Mutations in a nanobody against the Helicobacter pylori YgjP-like metallopeptidase domain-containing protein

The target was the YgjP-like metallopeptidase domain-containing protein from Helicobacter pylori.

Target sequence: MHVHQKTSLKNRLKVLENYYRQVLREKIQTYINQYEKILNKSIQGFKIQKMKRIWGSCNIAKRALLFNLELAKAPSEGIEYVVVHELLHLKTRHHNEYLRDLLSLYLPNWQRAKASLKETYLERS

Starting nanobody, numbered sequentially along the chain: QVQLVESGGGVVQPGRSLRLSCAASGFTSDDLIMGWYRQAPGKQRELVASILISINKKNYADSVKGRFTISRDNSKNTMYLQMNSLKPEDTAVYYCARHPILRSSGGEEYLYWGQGTQVTVSS

A model of the two together, with the target as the first chain:
């Protein structure tokens, strides 16, 4: 019986990527469960994708969130920040002073969490 | 009509204590979260402490942890900030804020603000 010993480095990296995707999905789901109750809002679902320039987004009409796979490499407080930030768009569409006041109210130290994402991004590029 | 009134500010020496109160009236629903902000001259408003009502969890800015305590009375209409070991860096106008559970409409939600109370810590 032959085992296909020609499994490429590409296939091995894809397996690792799927593992990181699953771990990230579980972390995101945990934060969503917590913050849906805290914010008294609910979503229809979320997806994880590789993205170039954003950590996440919120489709308000569909109540659907999108998260960057690169978050798998971020500290947990950075992941929490992105989850809360995207959920808050269910309360306001704008990136303005009101969003910052809300974010501060729910995550008092959100600026440190956001800074950790910049360091993670810089280390990768 | 919704009102928040802060009280308890004043001038104190470093190391002393003050207790701020925030009395609320006109609210017809419970809150999701309530908290204290402060703003020093020339600086942006910053969160000092908050209570997430649904899980009764208190959060504090790093600069005040271990010195400040947020609480509320049994009626849920008055919120307090106990400020111990005050420092000159705590000098600011302190504002209470409340984020009530909103109406069922899809409109933008509101933070309600008080007028502020001055705290000055100086020798």
């Amino acid at each position: 019986m032959h085992v296909h010993q020609k499994t490429s480095l590409k296939n091995r990296l894809k397996v690792l990527e799927n593992y990181y995707r699953q771990v990230l999905r579980e972390k995101i789901q945990t934060y969503i469960n917590q913050y849906e109750k805290i914010l008294n809002k609910s979503i229809q679902g979320f997806k994880i994708q590789k993205m170039k320039r954003i950590w996440g987004s919120c489709n308000i009409a569909k109540r659907a969130l999108l998260f960057n796979l690169e978050l798998a490499k971020a500290p947990s407080e950075g992941i929490e920040y992105v989850v809360v930030h995207e959920l808050l768009h269910l309360k306001t569409r704008h990136h303005n002073e009101y969003l910052r006041d809300l974010l501060s109210l729910y995550l008092p130290n959100w600026q440190r969490a956001k800074a950790s994402l910049k360091e993670t991004y810089l280390e990768r590029s | 009509q919704v009102q928040l009134v802060e009280s308890g500010g004043g001038v104190v020496q470093p190391g002393r204590s003050l207790r701020l109160s925030c009395a609320a009236s006109g609210f017809t629903s419970d809150d999701l979260i309530m908290g204290w902000y402060r703003q020093a001259p020339g600086k942006q408003r910053e969160l000092v402490a908050s209570i997430l009502i649904s899980i009764n969890k208190k959060n504090y800015a790093d600069s005040v942890k271990g010195r400040f305590t947020i609480s509320r009375d049994n009626s849920k209409n008055t919120m307090y900030l106990q400020m111990n070991s005050l420092k000159p860096e705590d000098t600011a106008v302190y504002y209470c804020a409340r984020h009530p559970i909103l109406r069922s409409s899809g409109g933008e939600e509101y933070l309600y603000w008080g007028q502020g109370t001055q705290v000055t810590v100086s020798s």

All structures and binding effects here were computed predictions, not measurements.

1. The first variant combined S50G and L52R in the binder's CDR2. The starting design had no reliable placement on the target, so neither old residue had assignable contacts. In this variant, predicted binding was weaker than in the start, which remained the parent (the best design so far, on which each variant was built). The placement stayed uncertain, and the loss could not be pinned on either mutation.

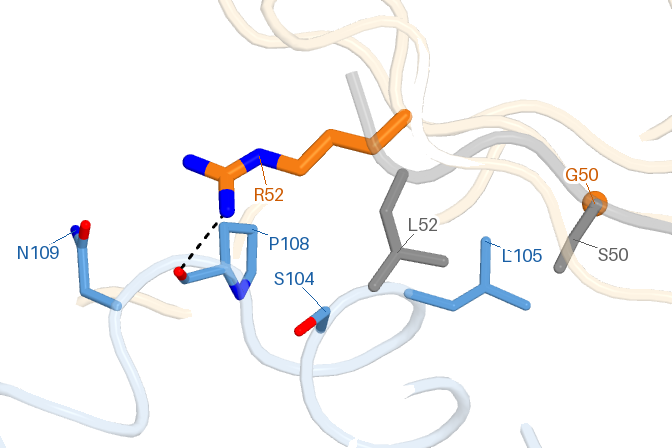
S50G and L52R near target S104, L105, P108 and N109, with the old binder laid onto the new pose, old side chains in gray, new ones in orange and target residues in blue. Throughout, dashed lines are the polar contacts of just the one model drawn; the description keeps to bonds found in a majority of the models.

2. L111K put a positive charge in place of a CDR3 leucine whose contacts were unknown. Introducing it lowered the predicted affinity, and it was dropped. There was still no trustworthy complex to explain the result.

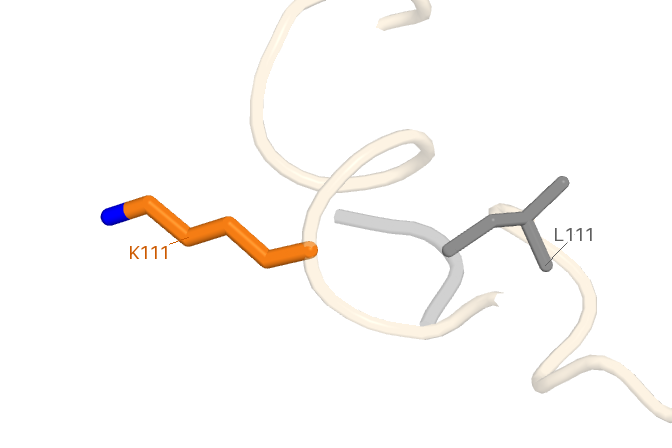
L111K, with the old binder laid onto the new pose and no target residue close enough to draw.

3. I33K replaced a CDR1 isoleucine, also without known partners, with a longer, charged side chain. With it, the binder was predicted to bind more loosely, so the parent was kept. The docking remained unresolved, and either the length or the charge could have been responsible.

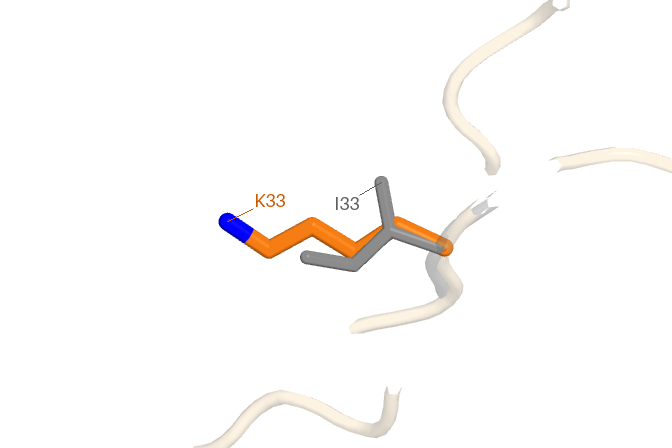
I33K, with the old binder laid onto the new pose and no target residue within drawing range.

4. E109L exchanged a CDR3 glutamate of undetermined contacts for a hydrophobic residue. Predicted binding was roughly preserved, and the mutation was not carried forward. The geometry was again unreliable, but the result hinted that this charge mattered little.

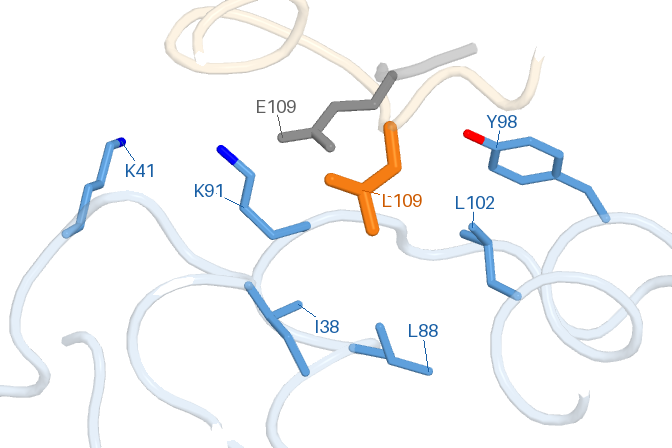
E109L with target I38, K41, L88, K91, Y98 and L102.

5. L111D gave a negative charge to the binder's position 111, whose leucine still had no defined contacts. In its presence, modelled binding appeared diminished, and the parent stayed. No dependable pose emerged. Since both charges had lost to leucine, the position probably preferred a hydrophobic side chain.

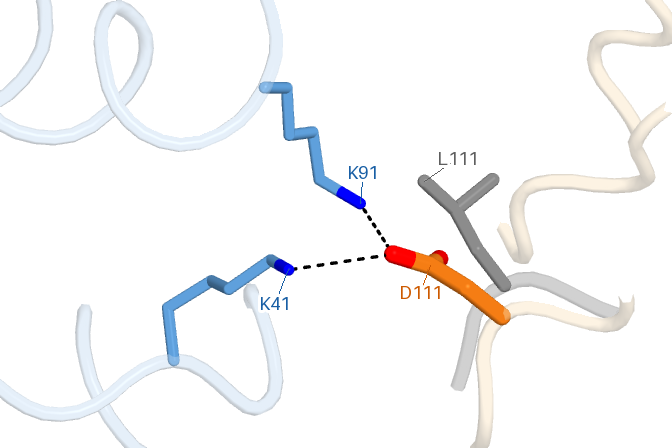
L111D near target K41 and K91, with the old binder laid onto the new pose.

6. M34A shortened a CDR1 methionine whose relation to the target was unclear. In the M34A variant, predicted binding was stronger than in the parent, and it became the new parent. The binder could now be placed, with its A34 only grazing target L105. So faint a contact did not explain the gain. This position usually points into a nanobody's core, so the smaller residue may have let CDR1 settle differently.

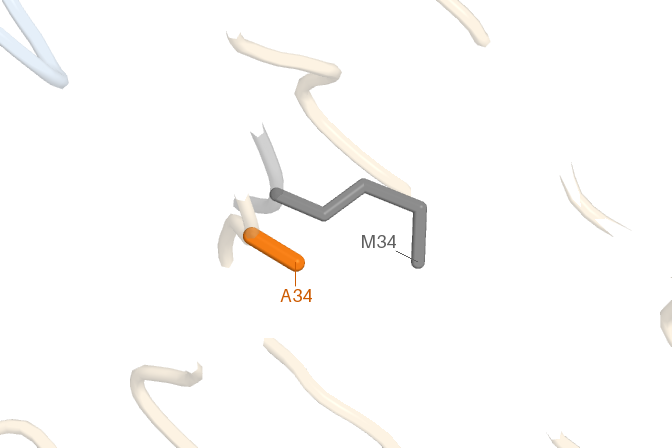
M34A, with no target residue near enough to be shown.

7. I33A trimmed the neighboring CDR1 isoleucine, which in the new parent rested against L105 and Y106 on a target helix. Introducing it raised the predicted affinity greatly, and it was carried forward. Binder A33 kept both contacts, while in CDR2, L52 gained packing against target Y106 and I55 against target I38. The isoleucine had probably held the surfaces apart, and alanine's single methyl group let the surrounding hydrophobic residues close in.

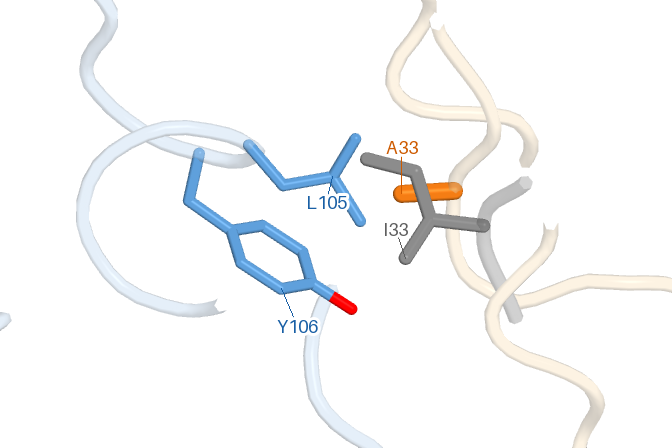
I33A with target L105 and Y106.

8. A33V and I55F enlarged two binder residues together: A33, which touched target L105 and Y106, and I55 in CDR2, which touched target I38. The binder was predicted to bind far more loosely, and the pair was discarded. V33 kept the same partners and F55 reached target K37 as well as I38, but binder L111 lost its packing against target L102. The added bulk may have tilted the binder and pulled part of CDR3 away, although this variant could not separate the two mutations.

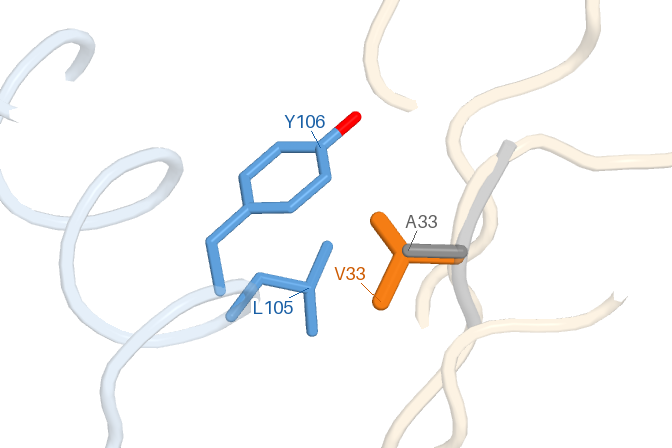
A33V with target L105 and Y106.

9. S54L and N59L replaced two polar CDR2 residues. S54 had only brushed target K37 and I38, while N59 had hydrogen-bonded to the backbone of target Y106 and lain against P108. Predicted binding was enhanced, and the double mutant became the parent. L54 now met N40 in a target loop, and L59 gave up the hydrogen bond but packed against target Y106 and P108. Leucine suits aromatic and proline rings, and extra buried surface plausibly outweighed the lost bond, but neither mutation could be credited alone.

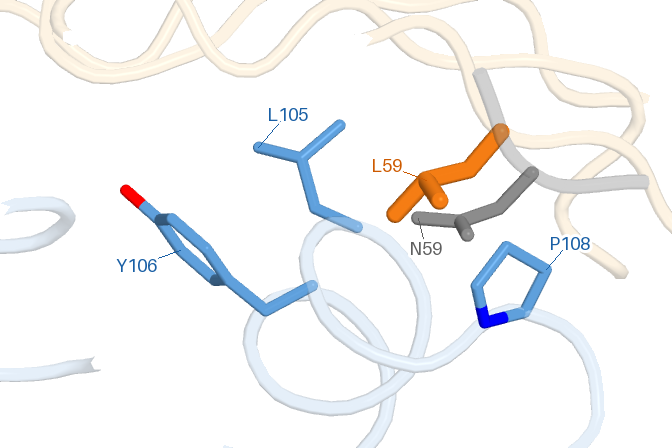
N59L with target L105, Y106 and P108.

10. A33F put an aromatic ring where the binder's alanine sat against target L105 and Y106. In its presence, computed binding appeared sharply diminished, and alanine was retained. The binder no longer had a reliable placement. Phenylalanine would ordinarily suit such hydrophobic partners, so lack of room was the likely problem.

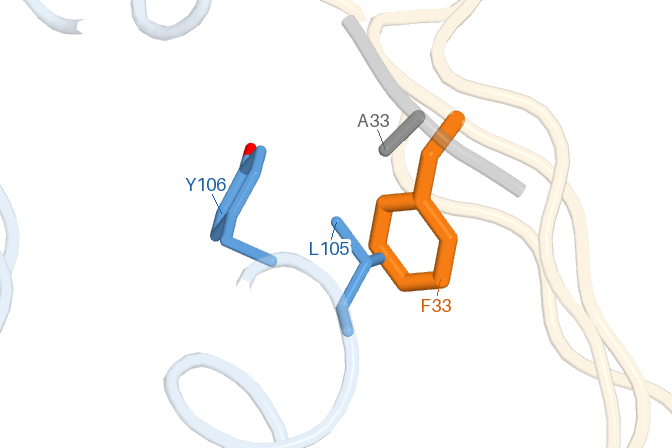
A33F with target L105 and Y106.

11. G35L added a side chain to a CDR1 glycine that had only marginal contact with target L105. In the G35L variant, predicted binding was much weaker than in the parent, which was kept. L35 did pack against target L105, but the binder's framework lost contacts: Y37 with target D101 and L105, and L47 with target S104. The leucine probably acted as a wedge between the framework and the target helix.

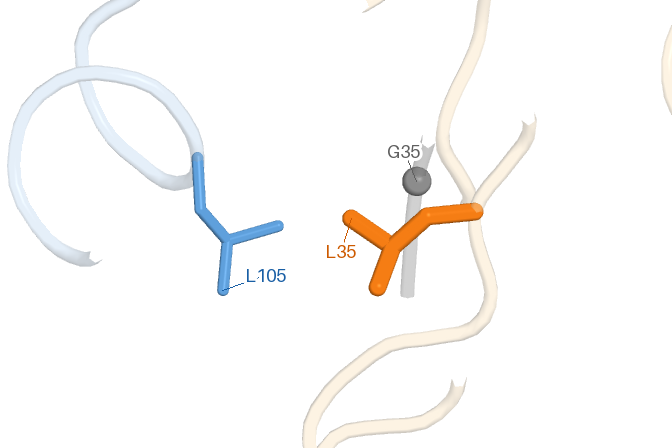
G35L with target L105.

12. E109P changed a CDR3 glutamate that engaged target K91 through packing, a salt bridge and a backbone-to-backbone hydrogen bond. Introducing it left the predicted affinity about the same, and the parent was unchanged. P109 still touched K91 but lost both polar links to it, and its backbone hydrogen-bonded to target Y98. Binder L59 also lost contact with target Y106. The new bond may have offset the losses, and, as with E109L, the charge seemed dispensable.

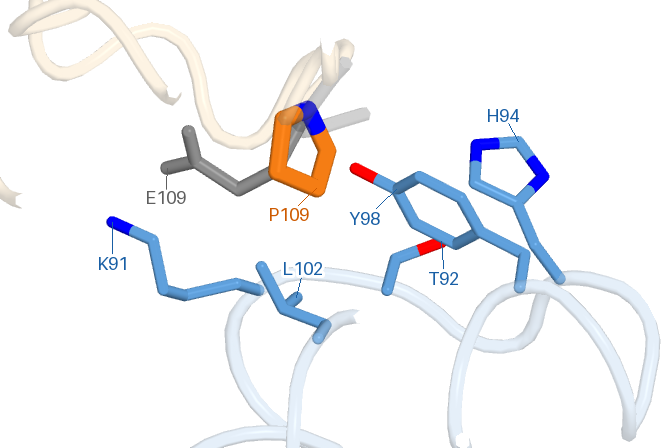
E109P with target K91, T92, H94, Y98 and L102.

13. I55A and Y110H altered binder I55, which lay against target I38, and Y110 in CDR3, whose backbone hydrogen-bonded to target Y98. With both in place, the binder was expected to bind about as before, and neither was carried forward. A55 still reached I38 and H110 kept the backbone bond, although binder L59 slipped off target Y106. Unless opposing effects cancelled, neither original side chain was essential, which made sense for position 110, where the contact ran through the main chain.

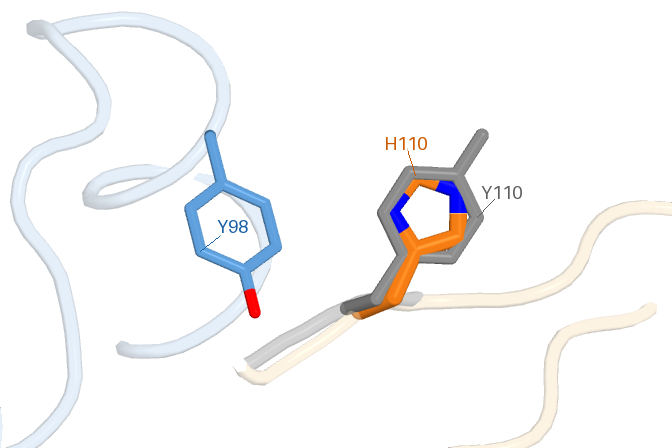
Y110H with target Y98.

14. E108D shortened a CDR3 glutamate that hydrogen-bonded to H94 in a target loop. Predicted binding was essentially preserved, and the parent stayed. D108 kept that bond, packed against target T92 and H94, and formed both a salt bridge with target R93 and a hydrogen bond to its backbone. These extra contacts brought no clear benefit, perhaps because polar groups must give up favorable interactions with water to pair with each other.

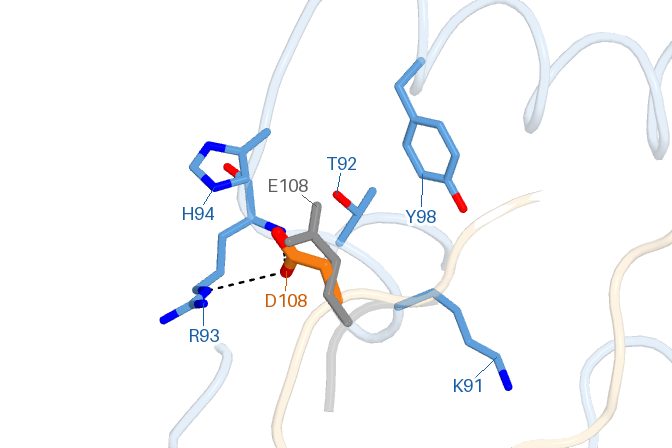
E108D with target K91, T92, R93, H94 and Y98.

15. A33V, this time alone, added two methyl groups to the binder alanine facing target L105 and Y106. In its presence, modelled binding appeared diminished, and it was not kept. V33 retained both partners, and binder I55 and L111 gained contacts with target K37 and L105, respectively. However, binder H99 lost both its hydrogen bond and its packing with target Y106, suggesting that even modest bulk disturbed the fit around that tyrosine. The larger drop in variant 8 hinted that I55F had added harm, though the parents differed.

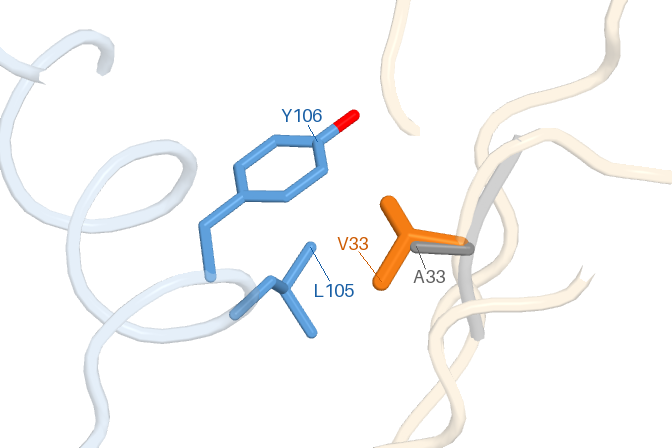
A33V with target L105 and Y106.

The best design was variant 9, which carried I33A, M34A, S54L and N59L. It had a confidently modelled interface and was predicted to bind far better than the start.

Final sequence: QVQLVESGGGVVQPGRSLRLSCAASGFTSDDLAAGWYRQAPGKQRELVASILILINKKLYADSVKGRFTISRDNSKNTMYLQMNSLKPEDTAVYYCARHPILRSSGGEEYLYWGQGTQVTVSS

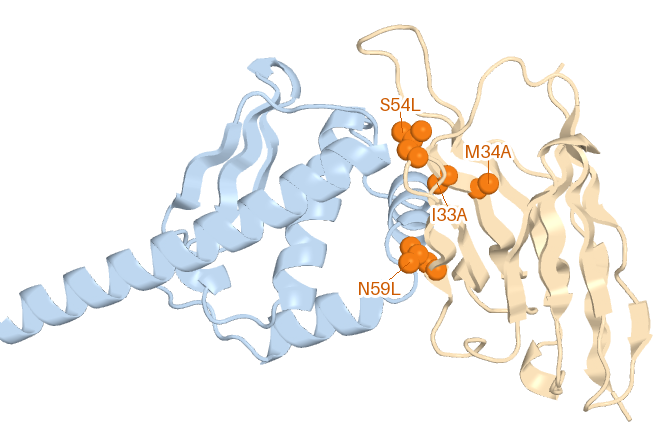
The whole final complex, with the target in pale blue, the binder in pale orange and the side chains that differ from the start as orange spheres.

The predictions favored a binder that lay close against the target helix bearing D101, L102, L105 and Y106. That called for small residues in CDR1: alanine at 33 and 34, and glycine at 35. Around them, larger hydrophobic binder residues supplied packing, with Y37 and L47 on target L105, L52 on target I38 and Y106, and L111 on target Y98, D101 and L102. Leucines at binder positions 54 and 59 were favored as a pair.

Polar contacts completed the modelled interface. Binder H99 hydrogen-bonded to target Y106, and binder R45 and D62 formed salt bridges with target D101 and R112, respectively, though none of these was tested by mutation. Binder positions 108 to 110 tolerated the substitutions tried, and 55 accepted alanine alongside Y110H.

The predictions disfavored side chains larger than alanine at binder position 33, leucine at 35, either charge at 111, and the S50G and L52R pair. Above all, they favored keeping the residues facing target L105 and Y106 small enough for the rest of the binder to make contact.